The target is a polyketide cyclase / dehydrase and lipid transport protein from Microbacteriaceae.

Target sequence, possibly a single domain: MEYVRSINVAGPIDQVASLYVDMALWPEWQPELLSVEVLEGAPPATGGRSRLTYRRGRGTMVMTESISLSDLPGTWNAVYEAPGIHNICDTRFVAVDAHTTLVEQRNVFRLSGMMRIVGVLFRNAFPHETQKSLRIYKGFVEKRLGTTP

Starting nanobody, numbered sequentially along the chain: QVQLVESGGGLVQAGGSLRLSCAASGSTAGINLTGWYRQAPGKQRELVAAITIGGRTEYADSVKGRFTISRGNAKNTVYLQMNSLSVEDTAVYYCAAGELYFGDRIILYILKSYWGQGTQVTVSS

In silico complex, binder last:
Amino acid sequence: MEYVRSINVAGPIDQVASLYVDMALWPEWQPELLSVEVLEGAPPATGGRSRLTYRRGRGTMVMTESISLSDLPGTWNAVYEAPGIHNICDTRFVAVDAHTTLVEQRNVFRLSGMMRIVGVLFRNAFPHETQKSLRIYKGFVEKRLGTTP
Amino acid sequence: QVQLVESGGGLVQAGGSLRLSCAASGSTAGINLTGWYRQAPGKQRELVAAITIGGRTEYADSVKGRFTISRGNAKNTVYLQMNSLSVEDTAVYYCAAGELYFGDRIILYILKSYWGQGTQVTVSS
């Protein structure tokens, strides 16, 4: 399953991109994120790998992030892996002008095992969840920069 | 603490029908997804049909119009009605069930999953 979603963020490209990849700030716009543990390299640099732990109801989900290409401020591509989930997430930042940045994400999901049920029953939720995540990120950045359009 | 027991498999002539049952027992209150998988000899296991506790269904293209997944009156049993069977439907059929989580920020994830031991379906020409 593959799709592209995007959002305009009121902010200069360098600041928008740097806020996206700042792991210390992830809990501020990802409230279910419990921890980030660096496994390899120096995230957000290419070759960085991290273990992400998310709260999911009474349980947790553990996900591995591998950074396949970091060419900031323009490009930040990662692969996410969890049981039954392989997700390629390619993020691109484009200056619309000096004050507005387009954030575009291409997602590829390869689902296996029990997650296949989710992929067939809730196919349309994946692009919707990506757009919702981008709206939350936009709100975080614009509040932090004081740049509400 | 959830056990899934499949039944209803067997030998059937091409063009015939079978009805598979998946009975769940134990701590079943959190189960909100059920699906049928099949694995033919030498092939990978594939999803055949799925149903939510709310009654939404989906099917593999290869079985659409021939197979129907449904939930029994007691809600602990899920059925797969298989009509117009062909040799290509010969496989071990597995019931699978899960507890899908929806969080504050919706990331769809199965918290717990359970598999049955499988039931053989053999379609002869």
């Amino acid at each position: 399953m593959e799709y592209v979603r995007s959002i305009n963020v009121a902010g200069p490209i360098d600041q928008v991109a740097s806020l996206y990849v700042d792991m210390a700030l992830w809990p501020e716009w990802q409230p279910e994120l419990l921890s980030v543990e660096v496994l390899e390299g120096a995230p957000p640099a290419t070759g960085g790998r991290s273990r992400l732990t998310y709260r999911r109801g009474r349980g947790t989900m553990v996900m591995t992030e591998s950074i396949s290409l970091s060419d900031l401020p323009g490009t930040w591509n990662a692969v996410y892996e969890a049981p039954g989930i392989h997700n390629i997430c390619d993020t691109r930042f484009v200056a619309v002008d000096a004050h507005t940045t387009l954030v575009e994400q291409r997602n590829v999901f390869r689902l296996s095992g029990m997650m296949r049920i989710v992929g067939v029953l809730f196919r349309n939720a994946f692009p919707h969840e990506t757009q919702k995540s981008l709206r939350i990120y936009k709100g975080f950045v614009e509040k932090r920069l004081g740049t509400t359009p | 603490q959830v056990q899934l027991v499949e039944s209803g498999g067997g030998l059937v002539q091409a063009g015939g029908s079978l009805r598979l049952s998946c009975a769940a027992s134990g701590s079943t209150a959190g189960i909100n997804l059920t699906g049928w998988y099949r694995q033919a000899p030498g092939k990978q296991r594939e999803l055949v049909a799925a149903i939510t506790i709310g009654g939404r269904t989906e099917y593999a293209d290869s079985v659409k119009g021939r197979f129907t997944i449904s939930r029994g009156n007691a809600k602990n049993t899920v059925y797969l009605q298989m009509n117009s069977l062909s040799v290509e439907d010969t496989a071990v059929y597995y019931c699978a069930a899960g507890e899908l989580y929806f969080g504050d920020r919706i990331i769809l994830y199965i918290l717990k999953s359970y598999w049955g031991q499988g039931t053989q379906v053999t379609v002869s020409s």

All structures and outcomes here are computed predictions, and none has been checked by experiment.

How would you rate G98Y, in the binder's CDR3, for affinity: positive, negative or null? Null, according to the prediction. Glycine only grazes target M114, whereas tyrosine rests against it. The pose shifts, however: binder F102 and R105 gain contacts, while binder L33 and Y37 leave target I117, and Y37 loses its hydrogen bond to the backbone of target G113. These changes may cancel out, and the starting design remains the template, the best design so far.

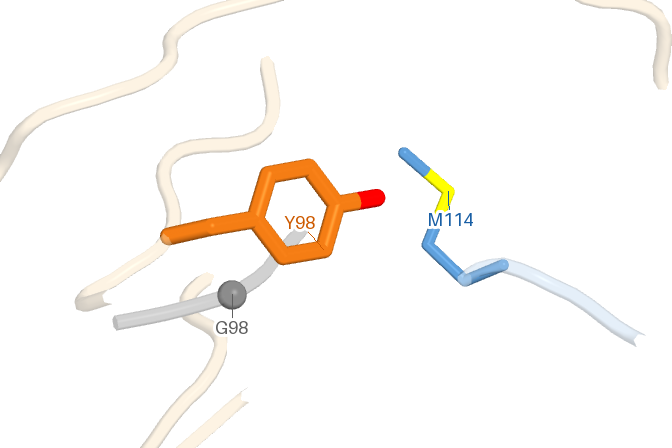
G98Y beside target M114, with the old side chain in gray, the new one in orange and the target in blue. Dashes in these pictures mark polar contacts in a single prediction; only those that persist from model to model count as bonds in the text.

Could I110T, also in CDR3, boost binding? No, it is predicted to reduce it. The isoleucine sits against target M114, M115 and V118, a hydrophobic patch that plausibly suits a smaller, polar threonine poorly. This candidate cannot be placed reliably on the target, so its contacts are unknown, and the template keeps I110.

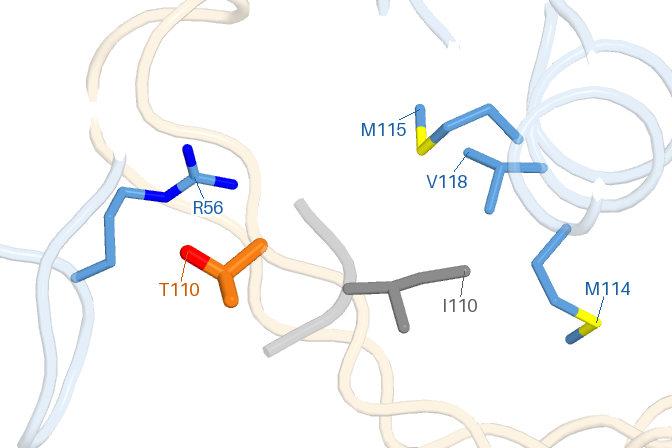
I110T with target R56, M114, M115 and V118.

Does a candidate with L108P in CDR3 bind less or more tightly than the template? More tightly, as modelled. Proline retains the leucine's contacts with target V118 and F122 and adds target A125, while neighboring binder I107 reaches target F126. Because proline restricts the backbone, it may hold the loop in a shape that fits this helical surface. L108P is carried forward.

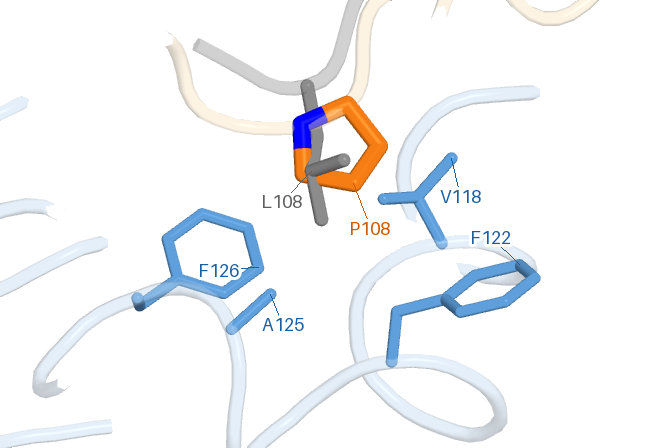
L108P with target V118, F122, A125 and F126.

Is T52L, in CDR2, positive, negative or null for affinity? The expected effect is null. Threonine lies against target L121 and F122, but the larger leucine only brushes F122. Binder L33 gains a contact with target M114, perhaps offsetting that loss. A more hydrophobic side chain does not automatically fit more closely, and the template keeps T52.

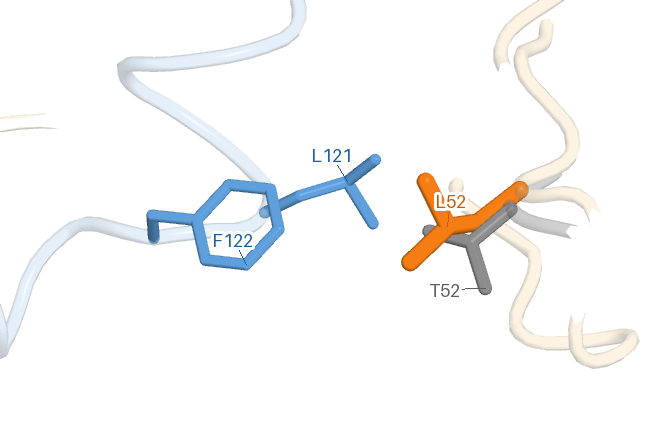
T52L with target L121 and F122.

Could G98V in CDR3 strengthen binding? No, predicted binding falls sharply. Valine meets target M114 more fully than glycine does, and binder Y37 loses its hydrogen bond to target G113. Tyrosine does both without a penalty, so these contacts do not explain the drop. Valine branches close to the backbone and may fit this part of the loop poorly. The candidate is set aside.

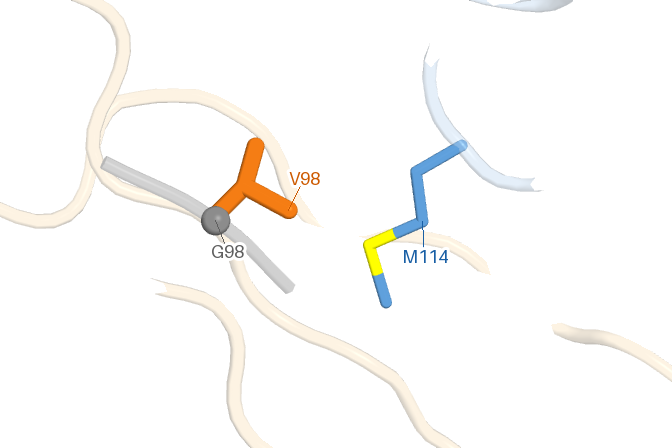
G98V with target M114.

Would you expect E58L/I106L, in CDR2 and CDR3 respectively, to bind less or more tightly than the template? The prediction is more tightly. Binder L58 replaces a charge beside target V120 and L121 with a hydrophobic side chain that also reaches target I117. Binder L106 adds target Y54 while preserving the contact with target R56 and the backbone hydrogen bond to target E129. Next door, the backbone of binder I107 gains a hydrogen bond to target R56. Either substitution could be responsible, and both enter the template.

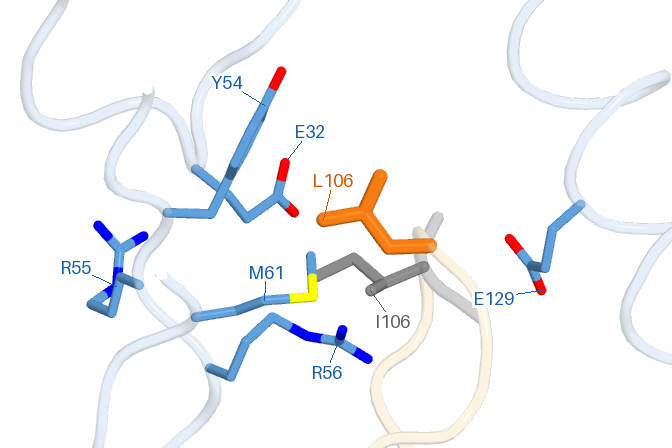
I106L with target E32, Y54, R55, R56, M61 and E129.

What rating would you give T52N, in CDR2, for affinity? Negative, by the computed result. Threonine now only skims target L121, while asparagine hydrogen-bonds to that residue's backbone and touches target F122. But the pose moves, bringing binder R56 near the likewise positive target R123. Binder L33 also leaves target M114 and I117, and binder Y37 loses its bond to target G113. These costs appear to outweigh the local gain, so T52 stays.

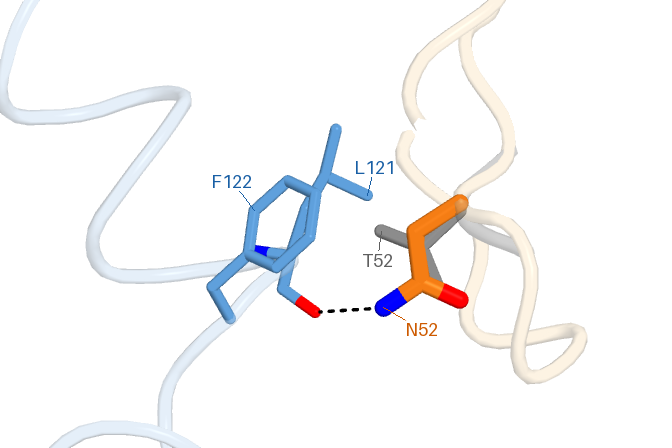
T52N with target L121 and F122, the old binder overlaid on the new pose.

Might F102T in CDR3 improve binding? Yes, it is predicted to. Threonine contacts target F122, as phenylalanine does. Binder P108 now settles against that same ring, although binder L100 loses target V118. The smaller side chain may leave the loop more room around target F122, but the contacts offer only a partial explanation. F102T joins the template.

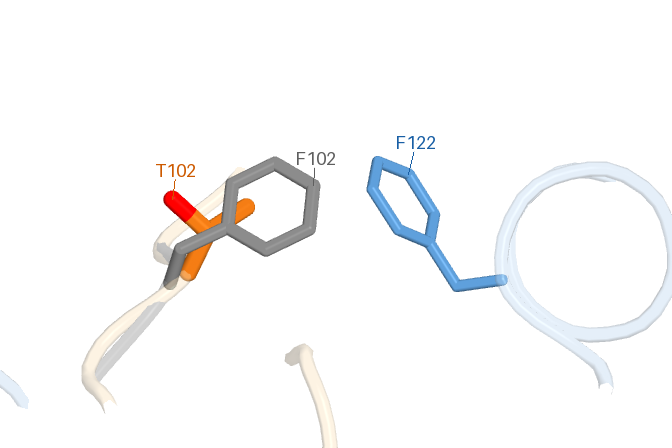
F102T with target F122.

Is binding weaker or stronger with T52N/G98Y/I110P, spanning CDR2 and CDR3? Weaker, as modelled. Binder N52 hydrogen-bonds to the backbone of target L121, and binder Y98 leans on target M114, both replacing faint contacts. Yet binder P110 holds only target M115, giving up M114 and V118, and binder Y37 parts from target G113 and I117. Thinner coverage of this patch may be the cost, though no single substitution can be blamed. The template is unchanged.

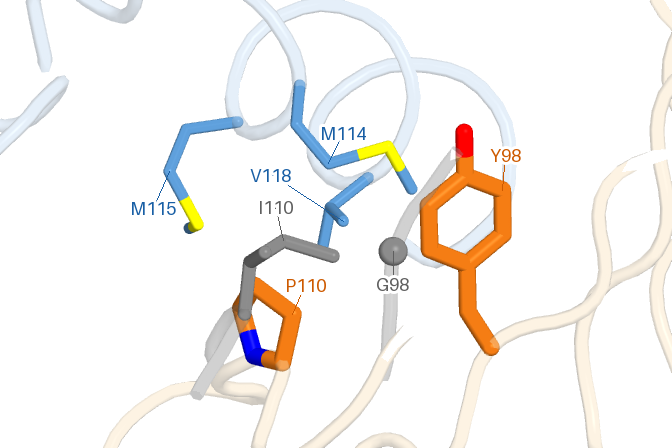
I110P and G98Y with target M114, M115 and V118.

How does T52N/G98Y/I107P, in the same two loops, rate for affinity? Null, the prediction suggests. Binder N52 and Y98 meet target F122 and M114, respectively. Binder P107 retains the isoleucine's contact with target F126 and adds target F109. The backbone hydrogen bond to target R56 also survives, since proline can still accept one through its carbonyl. Losses at binder L33 and Y37 may balance the gains, and the candidate is not adopted.

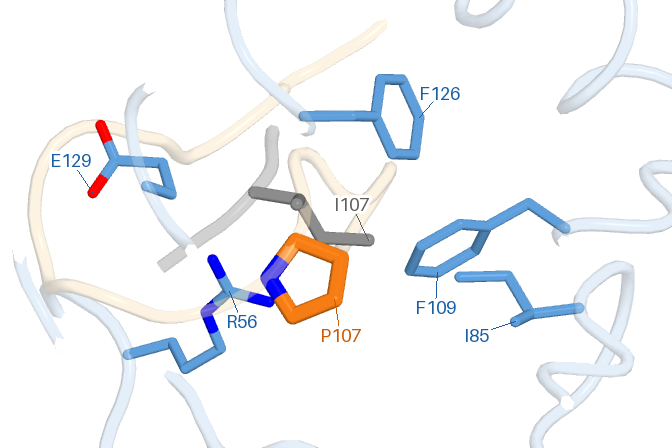
I107P with target R56, I85, F109, F126 and E129.

Could L106I/I110P/L111A, all in CDR3, raise affinity? No, a large drop is predicted. Binder residue 106 leaves target Y54 and R56 for target A125 and E129. Binder P110 misses target V118, and the short A111 has no lasting contact where leucine reaches target R56 and G59. Binder I107 also loses its bond to target R56, while binder R105 approaches that positive charge. The combination seems to disrupt the loop's hold around this target arginine, so the template stands.

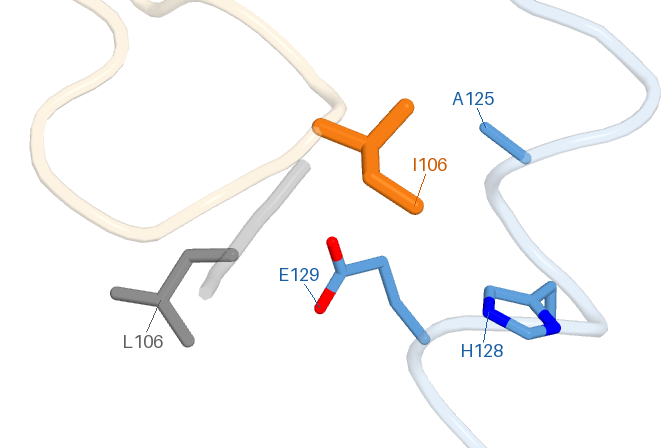
L106I with target A125, H128 and E129, the old binder overlaid on the new pose.

Does the CDR3 pair D104G/I110P bind less or more tightly than the template? Far less tightly, by prediction. Binder residue 104 merely trades a glancing contact with target E129 for one with target K132, while residue 110 again loses target V118. Binder L100 leaves target F122, and binder R105 comes close to target R56. Glycine's flexibility and proline's constraint may together reshape the loop unfavorably. Neither is kept.

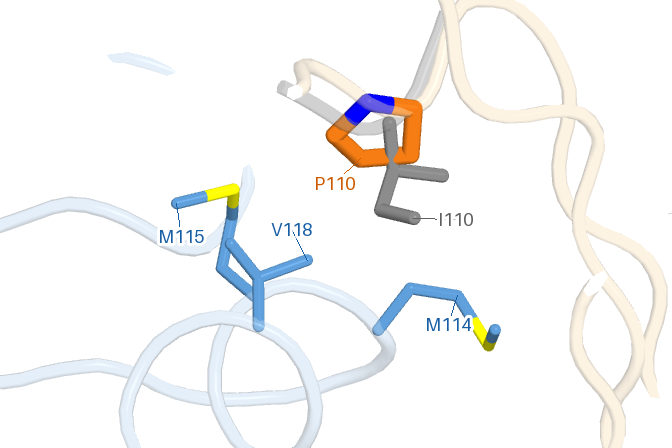
I110P with target M114, M115 and V118.

Would you call G35D/T57V/Y101H, one substitution in each CDR, positive, negative or null? Null for predicted affinity. Binder D35 makes fuller contact with target I117, V57 stays at the fringe of target L121, and H101 keeps target R56 but drops G57. The backbone of binder G103 gains a hydrogen bond to target E129, while binder Y37 loses target G113 and I117. This looks like an even trade, and the template stays.

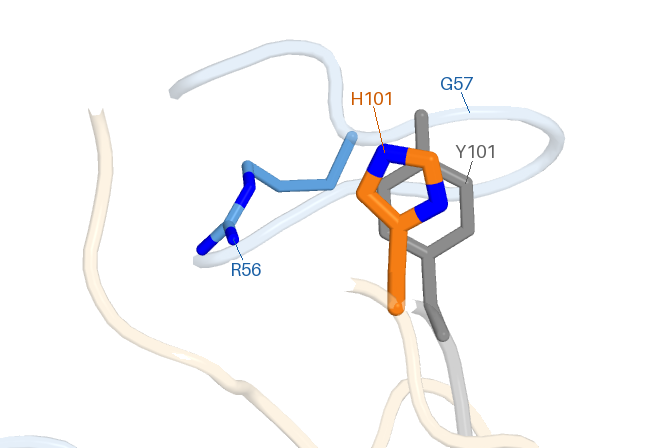
Y101H with target R56 and G57.

Can R105S in CDR3 boost binding? No, it is expected to weaken it. Arginine lies against target P31 and E32 and forms a salt bridge with the latter. Serine is short and uncharged, and only grazes target E129 and K132. Binder L106, I107 and P108 also lose contacts, suggesting that the arginine helps anchor this whole stretch. The template retains R105.

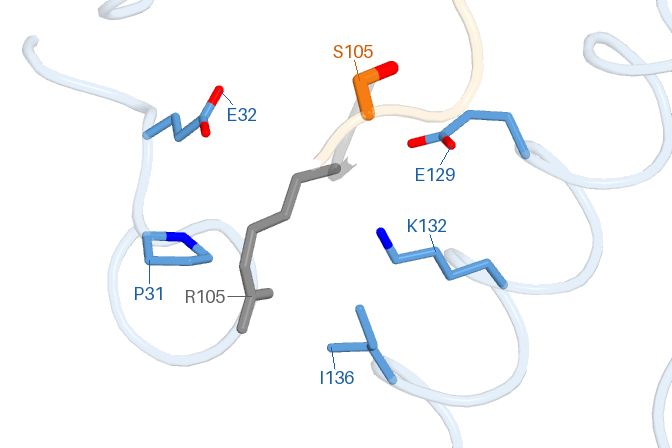
R105S with target P31, E32, E129, K132 and I136.

Will D104G/L106F/I107P in CDR3 hold the target less or more firmly? Much less firmly, as computed. Binder residue 104 remains peripheral, and F106 adds target E32 to the leucine's contacts with target Y54 and R56. Meanwhile, binder R105 loses its salt bridge to that same E32, P107 lacks the backbone bond to target R56, and binder L111 leaves that arginine too. The bulky ring may displace binder R105, although this candidate cannot isolate the cause. It is discarded.

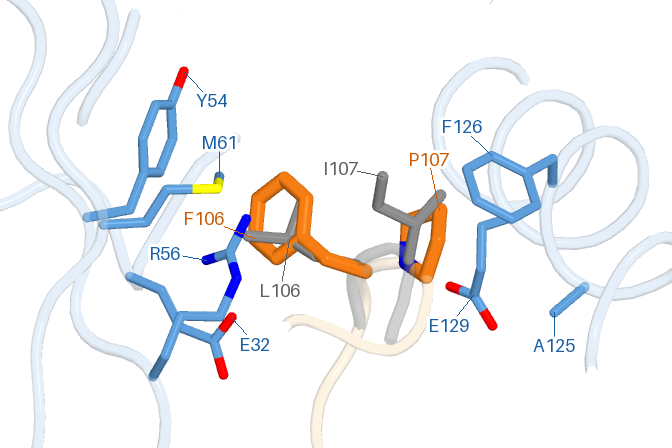
L106F and I107P with target E32, Y54, R56, F126 and E129.

Is G98Y/L100V/I110P, within CDR3, positive, negative or null for affinity? Positive, according to the prediction. Binder Y98 rests on target M114, which glycine hardly reaches, and V100 adds target V118 while keeping F122. Here binder P110 preserves the isoleucine's contacts with target M114, M115 and V118. Binder N32 and L33 also close in on target F122, although binder Y37 loses target G113. Since G98Y and I110P bring no improvement in earlier candidates, the benefit may come from L100V or from the combination. All three are carried forward.

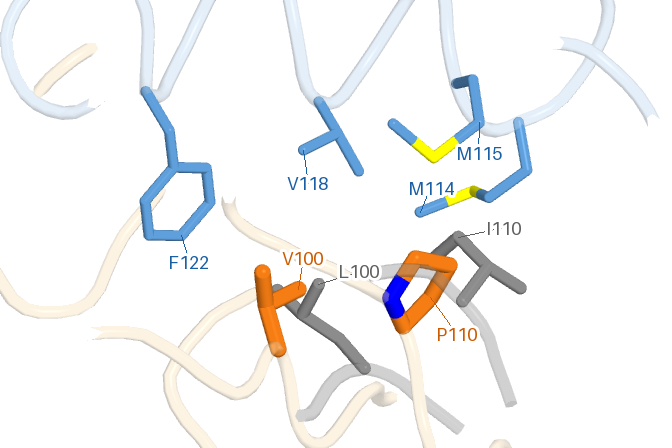
I110P and L100V with target M114, M115, V118 and F122.

The best design overall carries E58L/G98Y/L100V/F102T/I106L/L108P/I110P. It is predicted to bind far better than the starting nanobody, with a confidently modelled interface.

Final sequence: QVQLVESGGGLVQAGGSLRLSCAASGSTAGINLTGWYRQAPGKQRELVAAITIGGRTLYADSVKGRFTISRGNAKNTVYLQMNSLSVEDTAVYYCAAYEVYTGDRLIPYPLKSYWGQGTQVTVSS

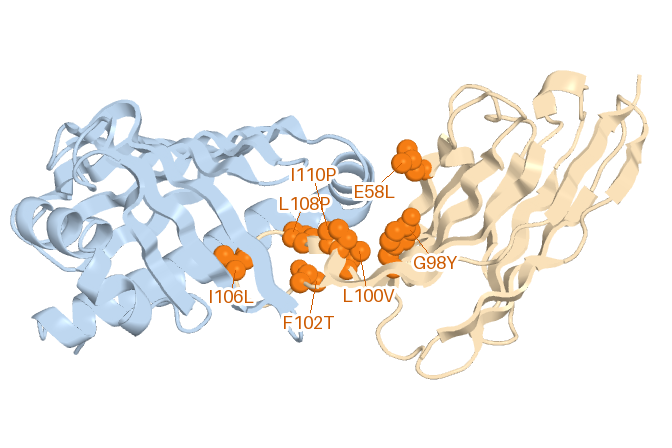
The whole final complex, with the target in pale blue, the binder in pale orange and the side chains that differ from the start as orange spheres.

The predictions favor broad, mostly hydrophobic coverage of the target's helical surface from M114 to F126. Binder L58 covers target I117, V120 and L121, while binder Y98, V100 and P110 share target M114, M115 and V118. Binder I107 and P108 extend the coverage to target F126, and proline at 108 and threonine at 102 each help as single substitutions.

Beside that surface, the predictions favor polar anchors: a long, positive side chain at binder 105 to pair with target E32, and CDR3 backbone hydrogen bonds to target R56 and E129. Leucines at binder 106 and 111 also rest against that target arginine.

They disfavor valine at binder 98, threonine at 110, serine at 105 and asparagine on its own at 52, along with combinations that loosen the hold on target R56 or bring binder R105 against it. Proline at binder 110 depends on its neighbors, and appears in an improved candidate only where it still reaches target V118.